# Designing a nanobody against Cmr5

Our target is the CRISPR type III-B/RAMP module-associated protein Cmr5, from an Acidobacteriota bacterium.

Target sequence: MRNLAQKRARFALECVQEANRDLNETELEKFSSFAAGSPSVILQNGFGQALVFWLSKGKSRHLKVYDALGKWLKEQGFLKAFNADRRVELIEELCEMDQRKYLAAQKESLAFLEWYKRFANSNLGG

Starting nanobody, numbered sequentially along the chain like the target: QVQLVESGGGLVQAGGSLRLSCAASESISRMRLMGWFRQAPGPEREFVATIVMKNNGTYYRNSVKGRFTISRDNAKNTVYLQMNNMKPEDTAVYYCAAIKSPRIPGEGDWDYWGQGTQVTVSS

Backbone model:
């Protein structure tokens, strides 16, 4: 059975591979740069604030990171559901979390993004 | 179509206060999110504040935390932005926006936007 760190890294790689399949070369360059800075946005602004900001910007690079976090948090049991067609539900669920669950979700998201940004900025090939 | 109309903009001295109103053409209780954005000359439109209509949770741009407060009045179908201790960098056109649908189409833009109200902070 994989431990949490191995599951986190594998899930992050799969999300980056999805972005590589979905985005053209110009968008991938912007995505890689945005992903590299994404943990800092959470640390500087707060977890919920970062997600609202990314949803409000709405470019493919923002939504790829947003959706990867939503999927991972759903996989880890922090969210009841996540669907990219109903992204606002992530913001709504975060507001309903008690502080202990919210901070745990933030910590897990930061740990996930450390792998995610590394894979997004590595040469994964085709 | 939901119409959003901002009011309350104007000229204010640095350190002063201003209250913006966003009146909606239908009940704001039917929205998922409502929020304020601003556009200064040059750079892109920026997020200012959001209220989650389900439970009144709020999110703020870091540079306005502690100075700005988003709130709502369901009876008046209105969302407010109270702006205190204003600074010249707060000068912008302020837009009200809403998400009604759980699905955010395309690039995840908000569903409805107002026409904007000018806020100018003089030193």
């Amino acid at each position: 059975m994989r431990n949490l760190a191995q599951k986190r890294a594998r899930f992050a790689l799969e999300c980056v591979q999805e972005a590589n399949r979905d985005l053209n070369e110009t968008e991938l360059e912007k995505f890689s740069s945005f992903a590299a800075g994404s943990p800092s946005v959470i640390l500087q602004n707060g977890f919920g604030q970062a997600l609202v900001f990314w949803l409000s910007k709405g470019k493919s690079r923002h939504l790829k990171v947003y959706d990867a976090l939503g999927k991972w948090l759903k996989e880890q049991g922090f969210l009841k559901a996540f669907n990219a067609d109903r992204r606002v539900e992530l913001i709504e669920e975060l507001c309903e979390m008690d502080q202990r669950k919210y901070l745990a979700a933030q910590k897990e998201s930061l740990a996930f993004l450390e792998w995610y940004k590394r894979f997004a900025n590595s040469n994964l090939g085709g | 179509q939901v119409q959003l109309v901002e009011s309350g903009g104007g000229l204010v001295q640095a350190g002063g206060s201003l209250r913006l109103s966003c009146a909606a053409s239908e009940s704001i209780s039917r929205m998922r999110l409502m929020g304020w954005f601003r556009q200064a000359p040059g750079p892109e439109r920026e997020f200012v504040a959001t209220i989650v209509m389900k439970n009144n949770g709020t999110y703020y741009r870091n540079s306005v935390k502690g100075r700005f407060t988003i709130s709502r009045d369901n009876a008046k179908n209105t969302v407010y932005l109270q702006m205190n201790n204003m600074k010249p960098e707060d000068t912008a056109v302020y837009y009200c926006a809403a998400i009604k649908s759980p699905r955010i189409p395309g690039e995840g833009d908000w569903d409805y936007w107002g026409q904007g109200t000018q806020v100018t902070v003089s030193s």

Every structure and binding effect here is a computed prediction, and nothing has been measured.

## G106P

If we introduce G106P, what we see is tighter predicted binding. Gly106, in the binder's CDR3, only grazes the target's Leu63 and Arg87, and proline likewise just brushes Gly58 and Leu63. The gains lie nearby: binder Pro102 and Ile104 form backbone hydrogen bonds to target Arg87, and Ile104 also packs against it. Proline restricts the backbone, so it may hold the loop in a suitable shape. This design becomes the template, our best so far and the base for the next step.

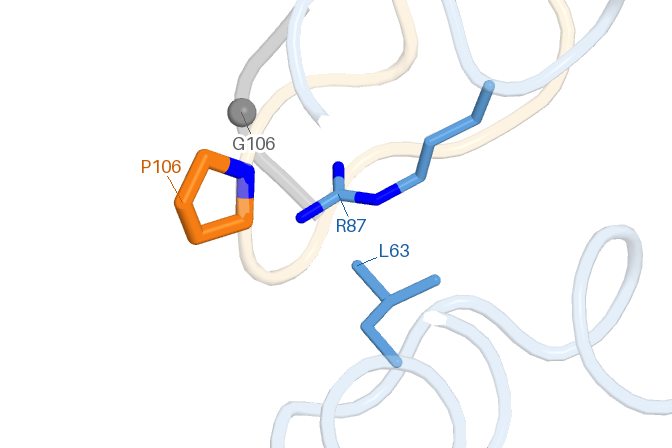
G106P near target Leu63 and Arg87, with the old side chain in gray, the new one in orange and target residues in blue. Only one of the repeated predictions is pictured each time, with dashes for its possible hydrogen bonds; the text counts only contacts that most of the models share.

## G57S, Y59G, S101I and D109T

Under G57S, Y59G, S101I and D109T, predicted affinity moves sharply downward, and no reliable complex emerges. In the template, binder Gly57 and Ser101 make only glancing contacts, and Asp109 has no lasting partner. Tyr59 in CDR2, however, lies against the target's helical residues Gly48, Gln49, Val52, Ile91 and Cys95. Removing that ring is the likeliest culprit, though this step cannot separate the replacements.

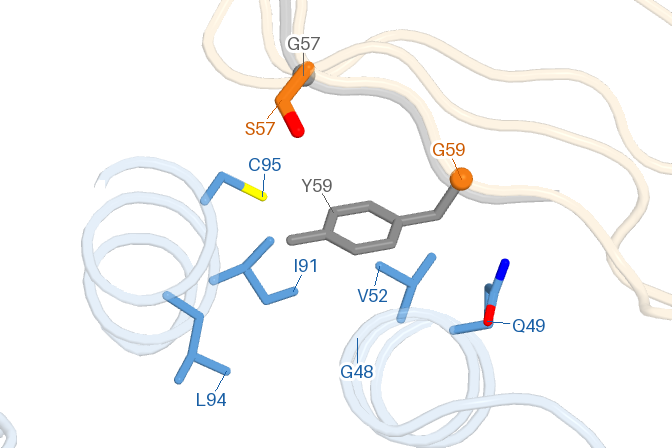
Y59G and G57S, with target Gly48, Gln49, Val52, Ile91 and Cys95.

## T50S and E107Y

Upon T50S and E107Y, the complex is predicted to form less readily. Binder Thr50 rests against target Val52, while serine, a methyl group shorter, hardly reaches it. In CDR3, Glu107 shares a backbone hydrogen bond with target Gly58, but tyrosine only skims Lys57 and Gly58. Binder Leu33 also loses its packing on target Val88. Either replacement could be responsible, and we keep neither.

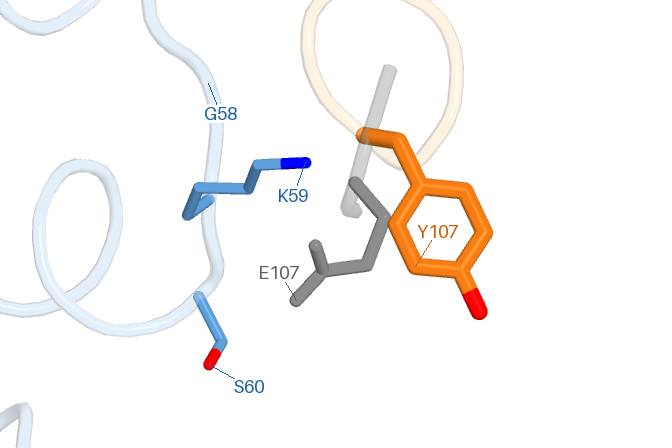
E107Y beside target Gly58, Lys59 and Ser60.

## R32Q and Y59H

With R32Q and Y59H, we see much looser predicted binding, with no trustworthy pose. The binder's Arg32, in CDR1, forms salt bridges with target Glu89 and Glu92, despite lying near the positive Arg86. Neutral glutamine cannot supply that charge. Histidine keeps a ring at binder position 59, but a smaller, more polar one. Both changes plausibly hurt, and the template stays.

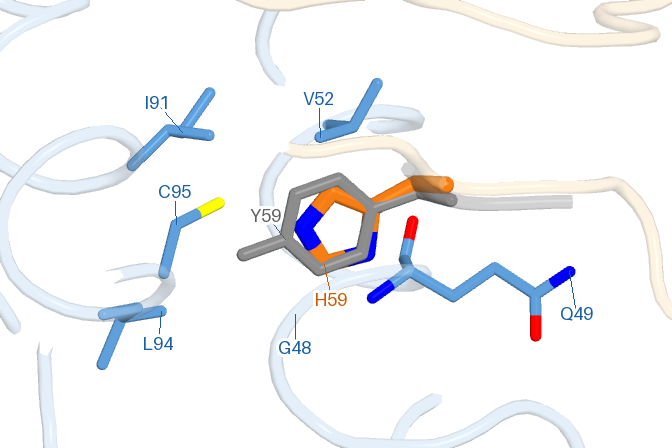
Y59H among target Gly48, Gln49, Val52, Ile91 and Cys95.

## P102R

Under P102R, the binder's computed affinity drops. Pro102 in CDR3 packs against target Arg86 and makes backbone hydrogen bonds with Arg87 and Val88. Arginine keeps those bonds and adds a salt bridge to target Glu89, but trades the packing for a positive charge close to Arg86. Binder Glu107 also loses its bond to target Gly58. Repulsion and a looser loop may outweigh the new salt bridge, so we stay with proline.

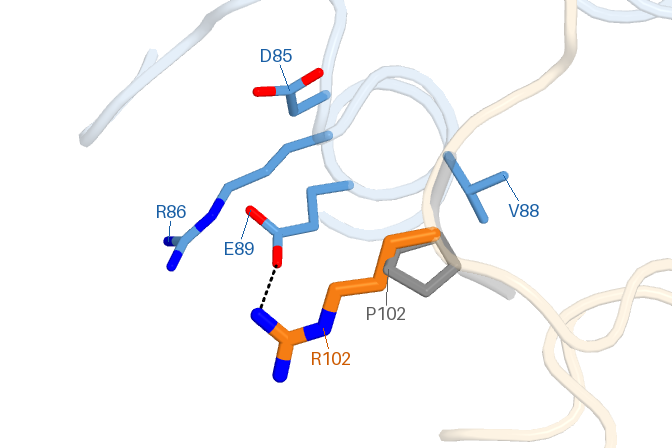
P102R with target Asp85, Arg86, Val88 and Glu89.

## K54R

Upon K54R, the modelled complex forms about as readily as before. Lys54 in the binder's CDR2 pairs with target Glu96. Arginine keeps that salt bridge and also reaches Glu92, packing against it and pairing with its charge. This acidic stretch of helix seems content with either positive residue. The extra contacts bring no clear benefit, and the template is unchanged.

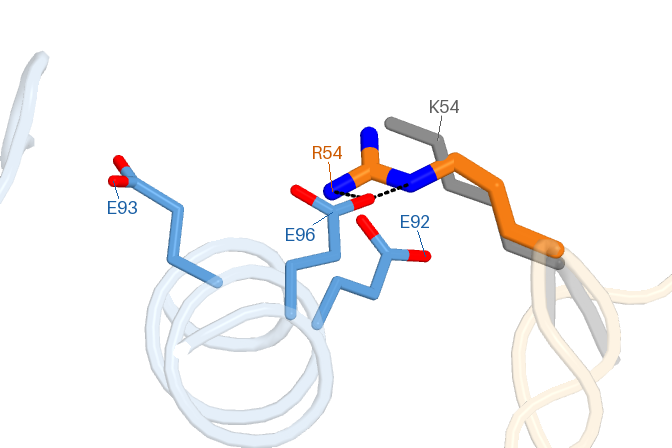
K54R facing target Glu92, Glu93 and Glu96.

## R32K, L33I, Y59H and E107K

Introduce R32K, L33I, Y59H and E107K, and we see far weaker predicted binding, without a credible docked structure. The binder positions involved normally hold target Glu89 and Glu92, Val88, the patch around Val52, and Gly58, respectively. Lysine preserves the charge at 32 and isoleucine the greasiness at 33, but both alter shape, while Lys107 reverses a charge. We cannot assign blame, although Y59H again appears in a large loss.

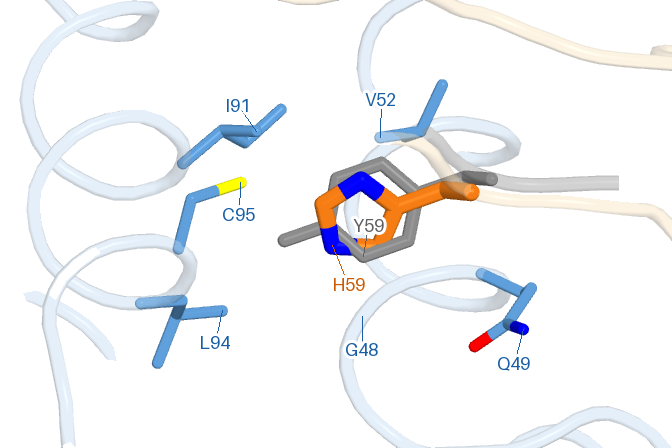
Y59H with target Gly48, Gln49, Val52, Ile91 and Cys95.

## G57I, R103N, P105W and G108L

Under G57I, R103N, P105W and G108L, expected affinity falls steeply. Some contacts grow: binder Ile57 now packs on target Cys95, and Trp105 on Asp85, where glycine and proline scarcely met the target. But Asn103, though still against Asp85, lacks arginine's salt bridge, and Leu108 loses glycine's faint contacts. Binder Val52 also leaves target Glu92, and Tyr59 leaves Ile91. The added bulk may unsettle the existing fit, and we discard the set.

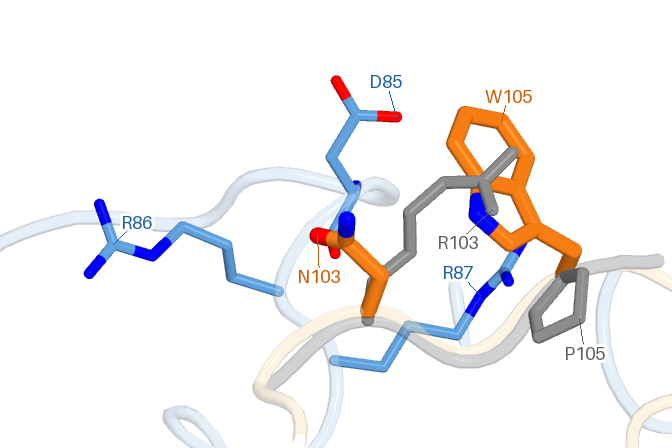
R103N and P105W near target Asp85, Arg86 and Arg87.

## M31F and K54R

Upon M31F and K54R, the complex is predicted to form about as readily as the template's. Neither methionine nor phenylalanine at CDR1 position 31 holds a steady contact with the target. Binder Arg54 again bridges target Glu92 and Glu96, while in CDR3, Arg103 loses its salt bridge to target Asp85 and Ile104 its packing on Arg87. We carry neither replacement forward from this step.

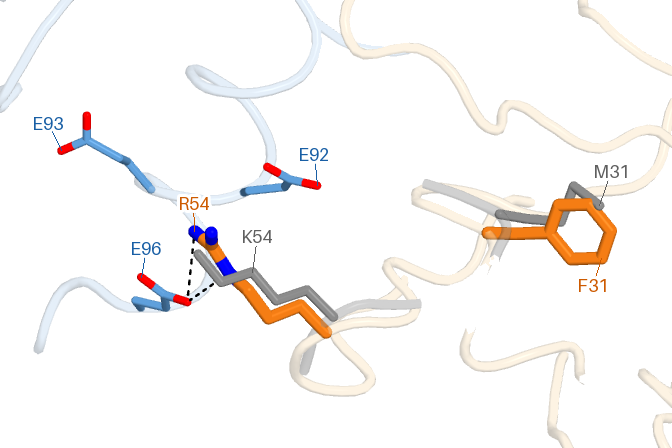
K54R and M31F, with target Glu92, Glu93 and Glu96.

## N55H

If we introduce N55H, predicted binding holds roughly steady. Asn55 in the binder's CDR2 lightly touches target Glu92, Cys95 and Glu96. The larger histidine packs against them and hydrogen-bonds to Glu96. Meanwhile, binder Lys54 loses its salt bridge to that same glutamate, and Arg103 its bridge to target Asp85. Gains and losses appear to cancel, so asparagine stays.

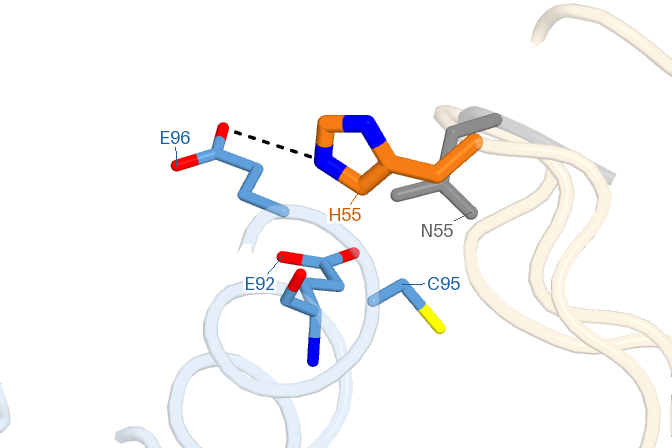
N55H against target Glu92, Cys95 and Glu96.

## Y59T

Under Y59T, computed affinity moves a long way down. Here we see binder position 59 changed alone. Threonine packs only against target Gln49, giving up Gly48, Val52, Ile91 and Cys95, and binder Glu107 loses its backbone bond to target Gly58. A short side chain apparently cannot span this largely nonpolar surface, which also fits the earlier loss involving glycine. We keep tyrosine.

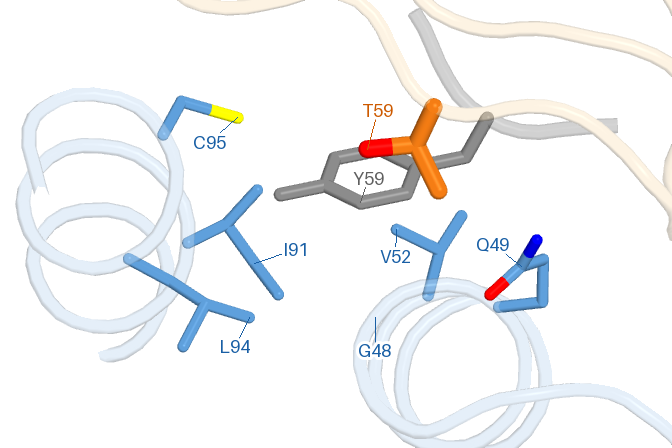
Y59T with target Gly48, Gln49, Val52, Ile91 and Cys95.

## M53I, K54R, I99V and R103K

Upon M53I, K54R, I99V and R103K, the modelled complex forms more readily. Binder position 53 has no steady target contact before or after. Arg54 adds target Glu92 to its partners, Val99 touches target Val88 more lightly than isoleucine does, and Lys103 preserves the packing and salt bridge with target Asp85.

Elsewhere, binder Phe47 gains packing on target Ser56, and Asn55 packs against and hydrogen-bonds to Glu96, while Ile104 lets go of Arg87. Since K54R alone makes little difference, the benefit presumably needs at least one of its companions. All four enter the new template.

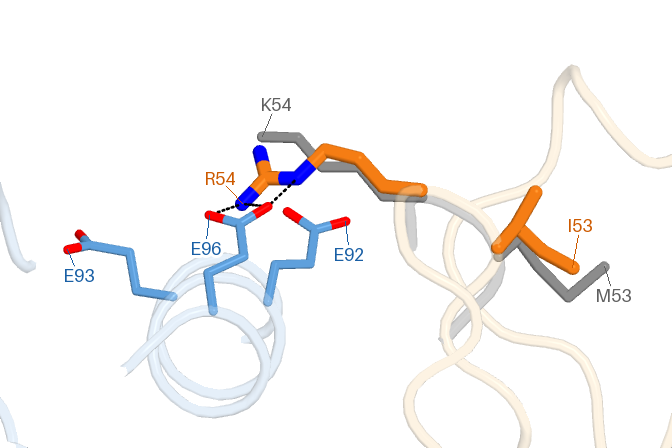
K54R and M53I, with target Glu92, Glu93 and Glu96.

## L33R

With L33R, we see drastically looser predicted binding, and the binder finds no dependable position. Leu33 in CDR1 packs on target Val88, a hydrophobic side chain. Arginine would bring a long, charged group to that spot, probably at a cost in both fit and lost hydration. This replacement alone is enough to cause the loss, and leucine stays.

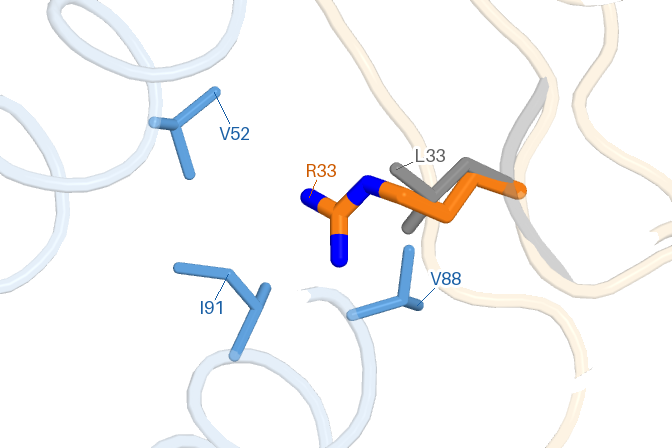
L33R laid onto the earlier design's pose, with target Val52, Val88 and Ile91.

## R32L and T58D

Under R32L and T58D, predicted affinity plunges, again with no convincing pose. In this template, binder Arg32 packs on target Val88 as well as pairing with Glu89 and Glu92. Leucine could offer packing, but no salt bridges. In CDR2, aspartate adds a negative charge where Thr58 merely brushes target Gln49. Tyr59 is intact this time, which strengthens the case for Arg32, but T58D may share the blame. We keep neither.

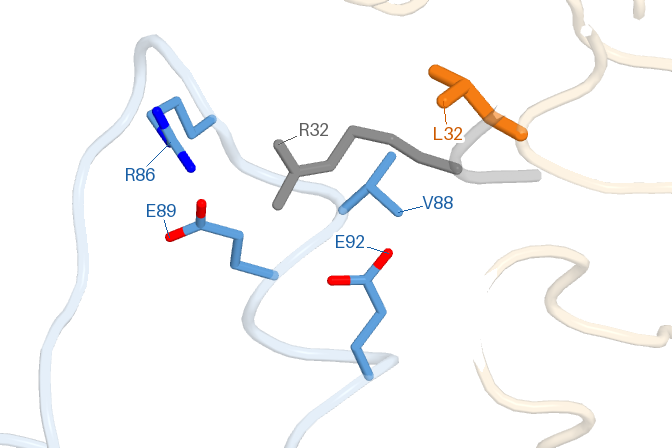
R32L beside target Arg86, Val88, Glu89 and Glu92.

## Y59R and P102T

Upon Y59R and P102T, the complex is expected to form far less readily, and no arrangement is modelled with confidence. Arginine would put a charge on the mostly nonpolar target patch that binder Tyr59 covers. Threonine removes the rigid proline that sits against target Arg86 and bonds to the backbone of Arg87 and Val88. Both binder positions have proved sensitive on their own, so either could contribute. The template stands.

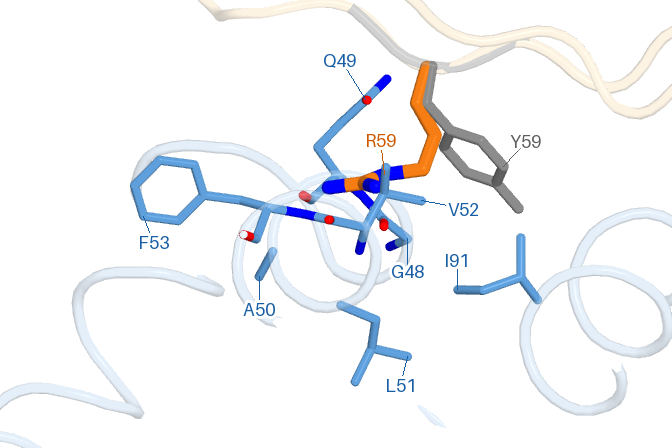
Y59R laid onto the earlier design's pose, with target Gly48, Gln49, Val52, Phe53 and Ile91.

## Y59M

If we introduce Y59M, what we see is much weaker predicted binding. Methionine still packs on target Gly48, Val52 and Ile91, but misses Gln49 and Cys95. Other binder contacts go too: Phe47 with target Ser56, Asn55's hydrogen bond to Glu96, and Lys65's to the Asn45 backbone. Hydrophobicity alone seems insufficient. Every variant here is consistent with a need for tyrosine's broad, flat shape, which we retain.

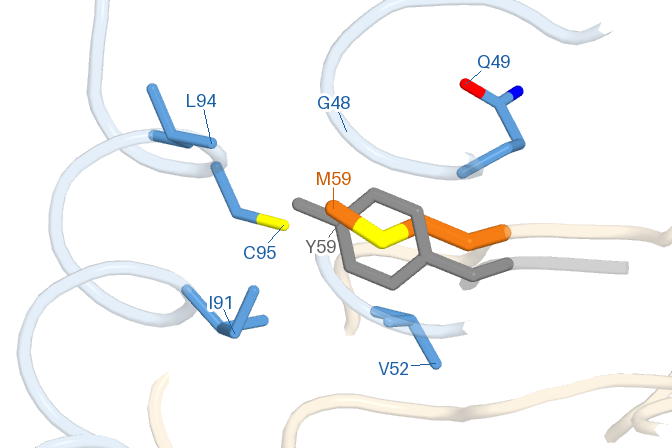
Y59M among target Gly48, Gln49, Val52, Ile91 and Cys95.

## M31F and P105K

Under M31F and P105K, the binder's predicted affinity moves upward. Neither position, in CDR1 and CDR3 respectively, makes a steady target contact before or after. The only gain is framework Asn62 packing on target Asn45, so the contacts do not really explain the result. M31F has appeared before without benefit, but on another template, so we cannot credit P105K alone. Both are carried forward.

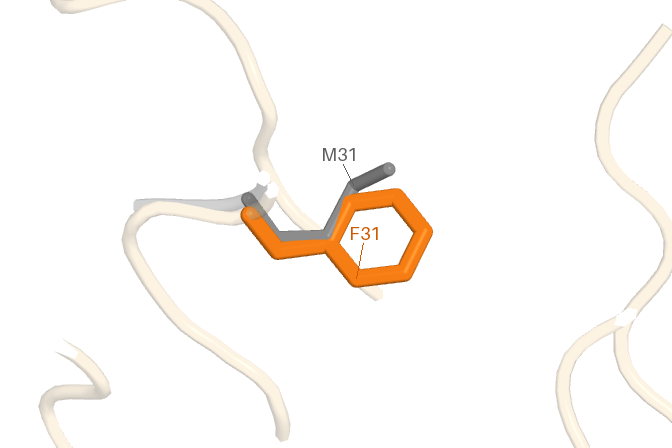
M31F, with no target residue close enough to be drawn.

## The final design

That last template is our best overall. It carries M31F, M53I, K54R, I99V, R103K, P105K and G106P, has a confidently modelled interface, and is predicted to bind far better than the starting nanobody.

Final sequence: QVQLVESGGGLVQAGGSLRLSCAASESISRFRLMGWFRQAPGPEREFVATIVIRNNGTYYRNSVKGRFTISRDNAKNTVYLQMNNMKPEDTAVYYCAAVKSPKIKPEGDWDYWGQGTQVTVSS

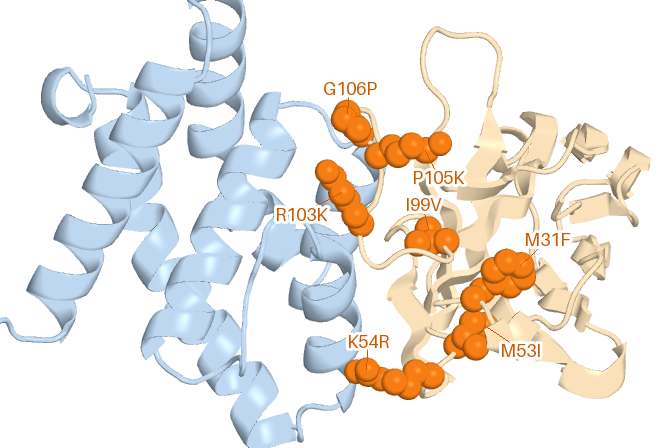
The whole final complex, with the target in pale blue, the binder in pale orange and side chains that differ from the start as orange spheres.

## What this target wants

The predictions favor tyrosine at binder position 59, covering target Gly48, Gln49, Val52, Ile91 and Cys95 and, in the final design, hydrogen-bonding to the Ile91 backbone. They favor nonpolar Leu33 and Ile104 against target Val88. Framework residues stay involved as well: Phe37 and Phe47 pack on target Ser56, Glu44 pairs with Lys57, and Lys65 bonds to Asn45.

The target's acidic residues appear to suit positive partners: binder Arg32 for Glu92, arginine or lysine at 54 for Glu96, and either at 103 for Asp85. The evidence for Arg32 is less direct, since it is never changed alone. In CDR3, the models prefer prolines at 102 and 106, and keep Glu107 against target Gly58 and Lys59.

The predictions argue against shrinking Tyr59 or swapping it for a flexible chain, placing arginine at binder position 33, or putting another positive charge beside target Arg86 from position 102. They give no reason to chase extra contacts at the expense of this existing fit.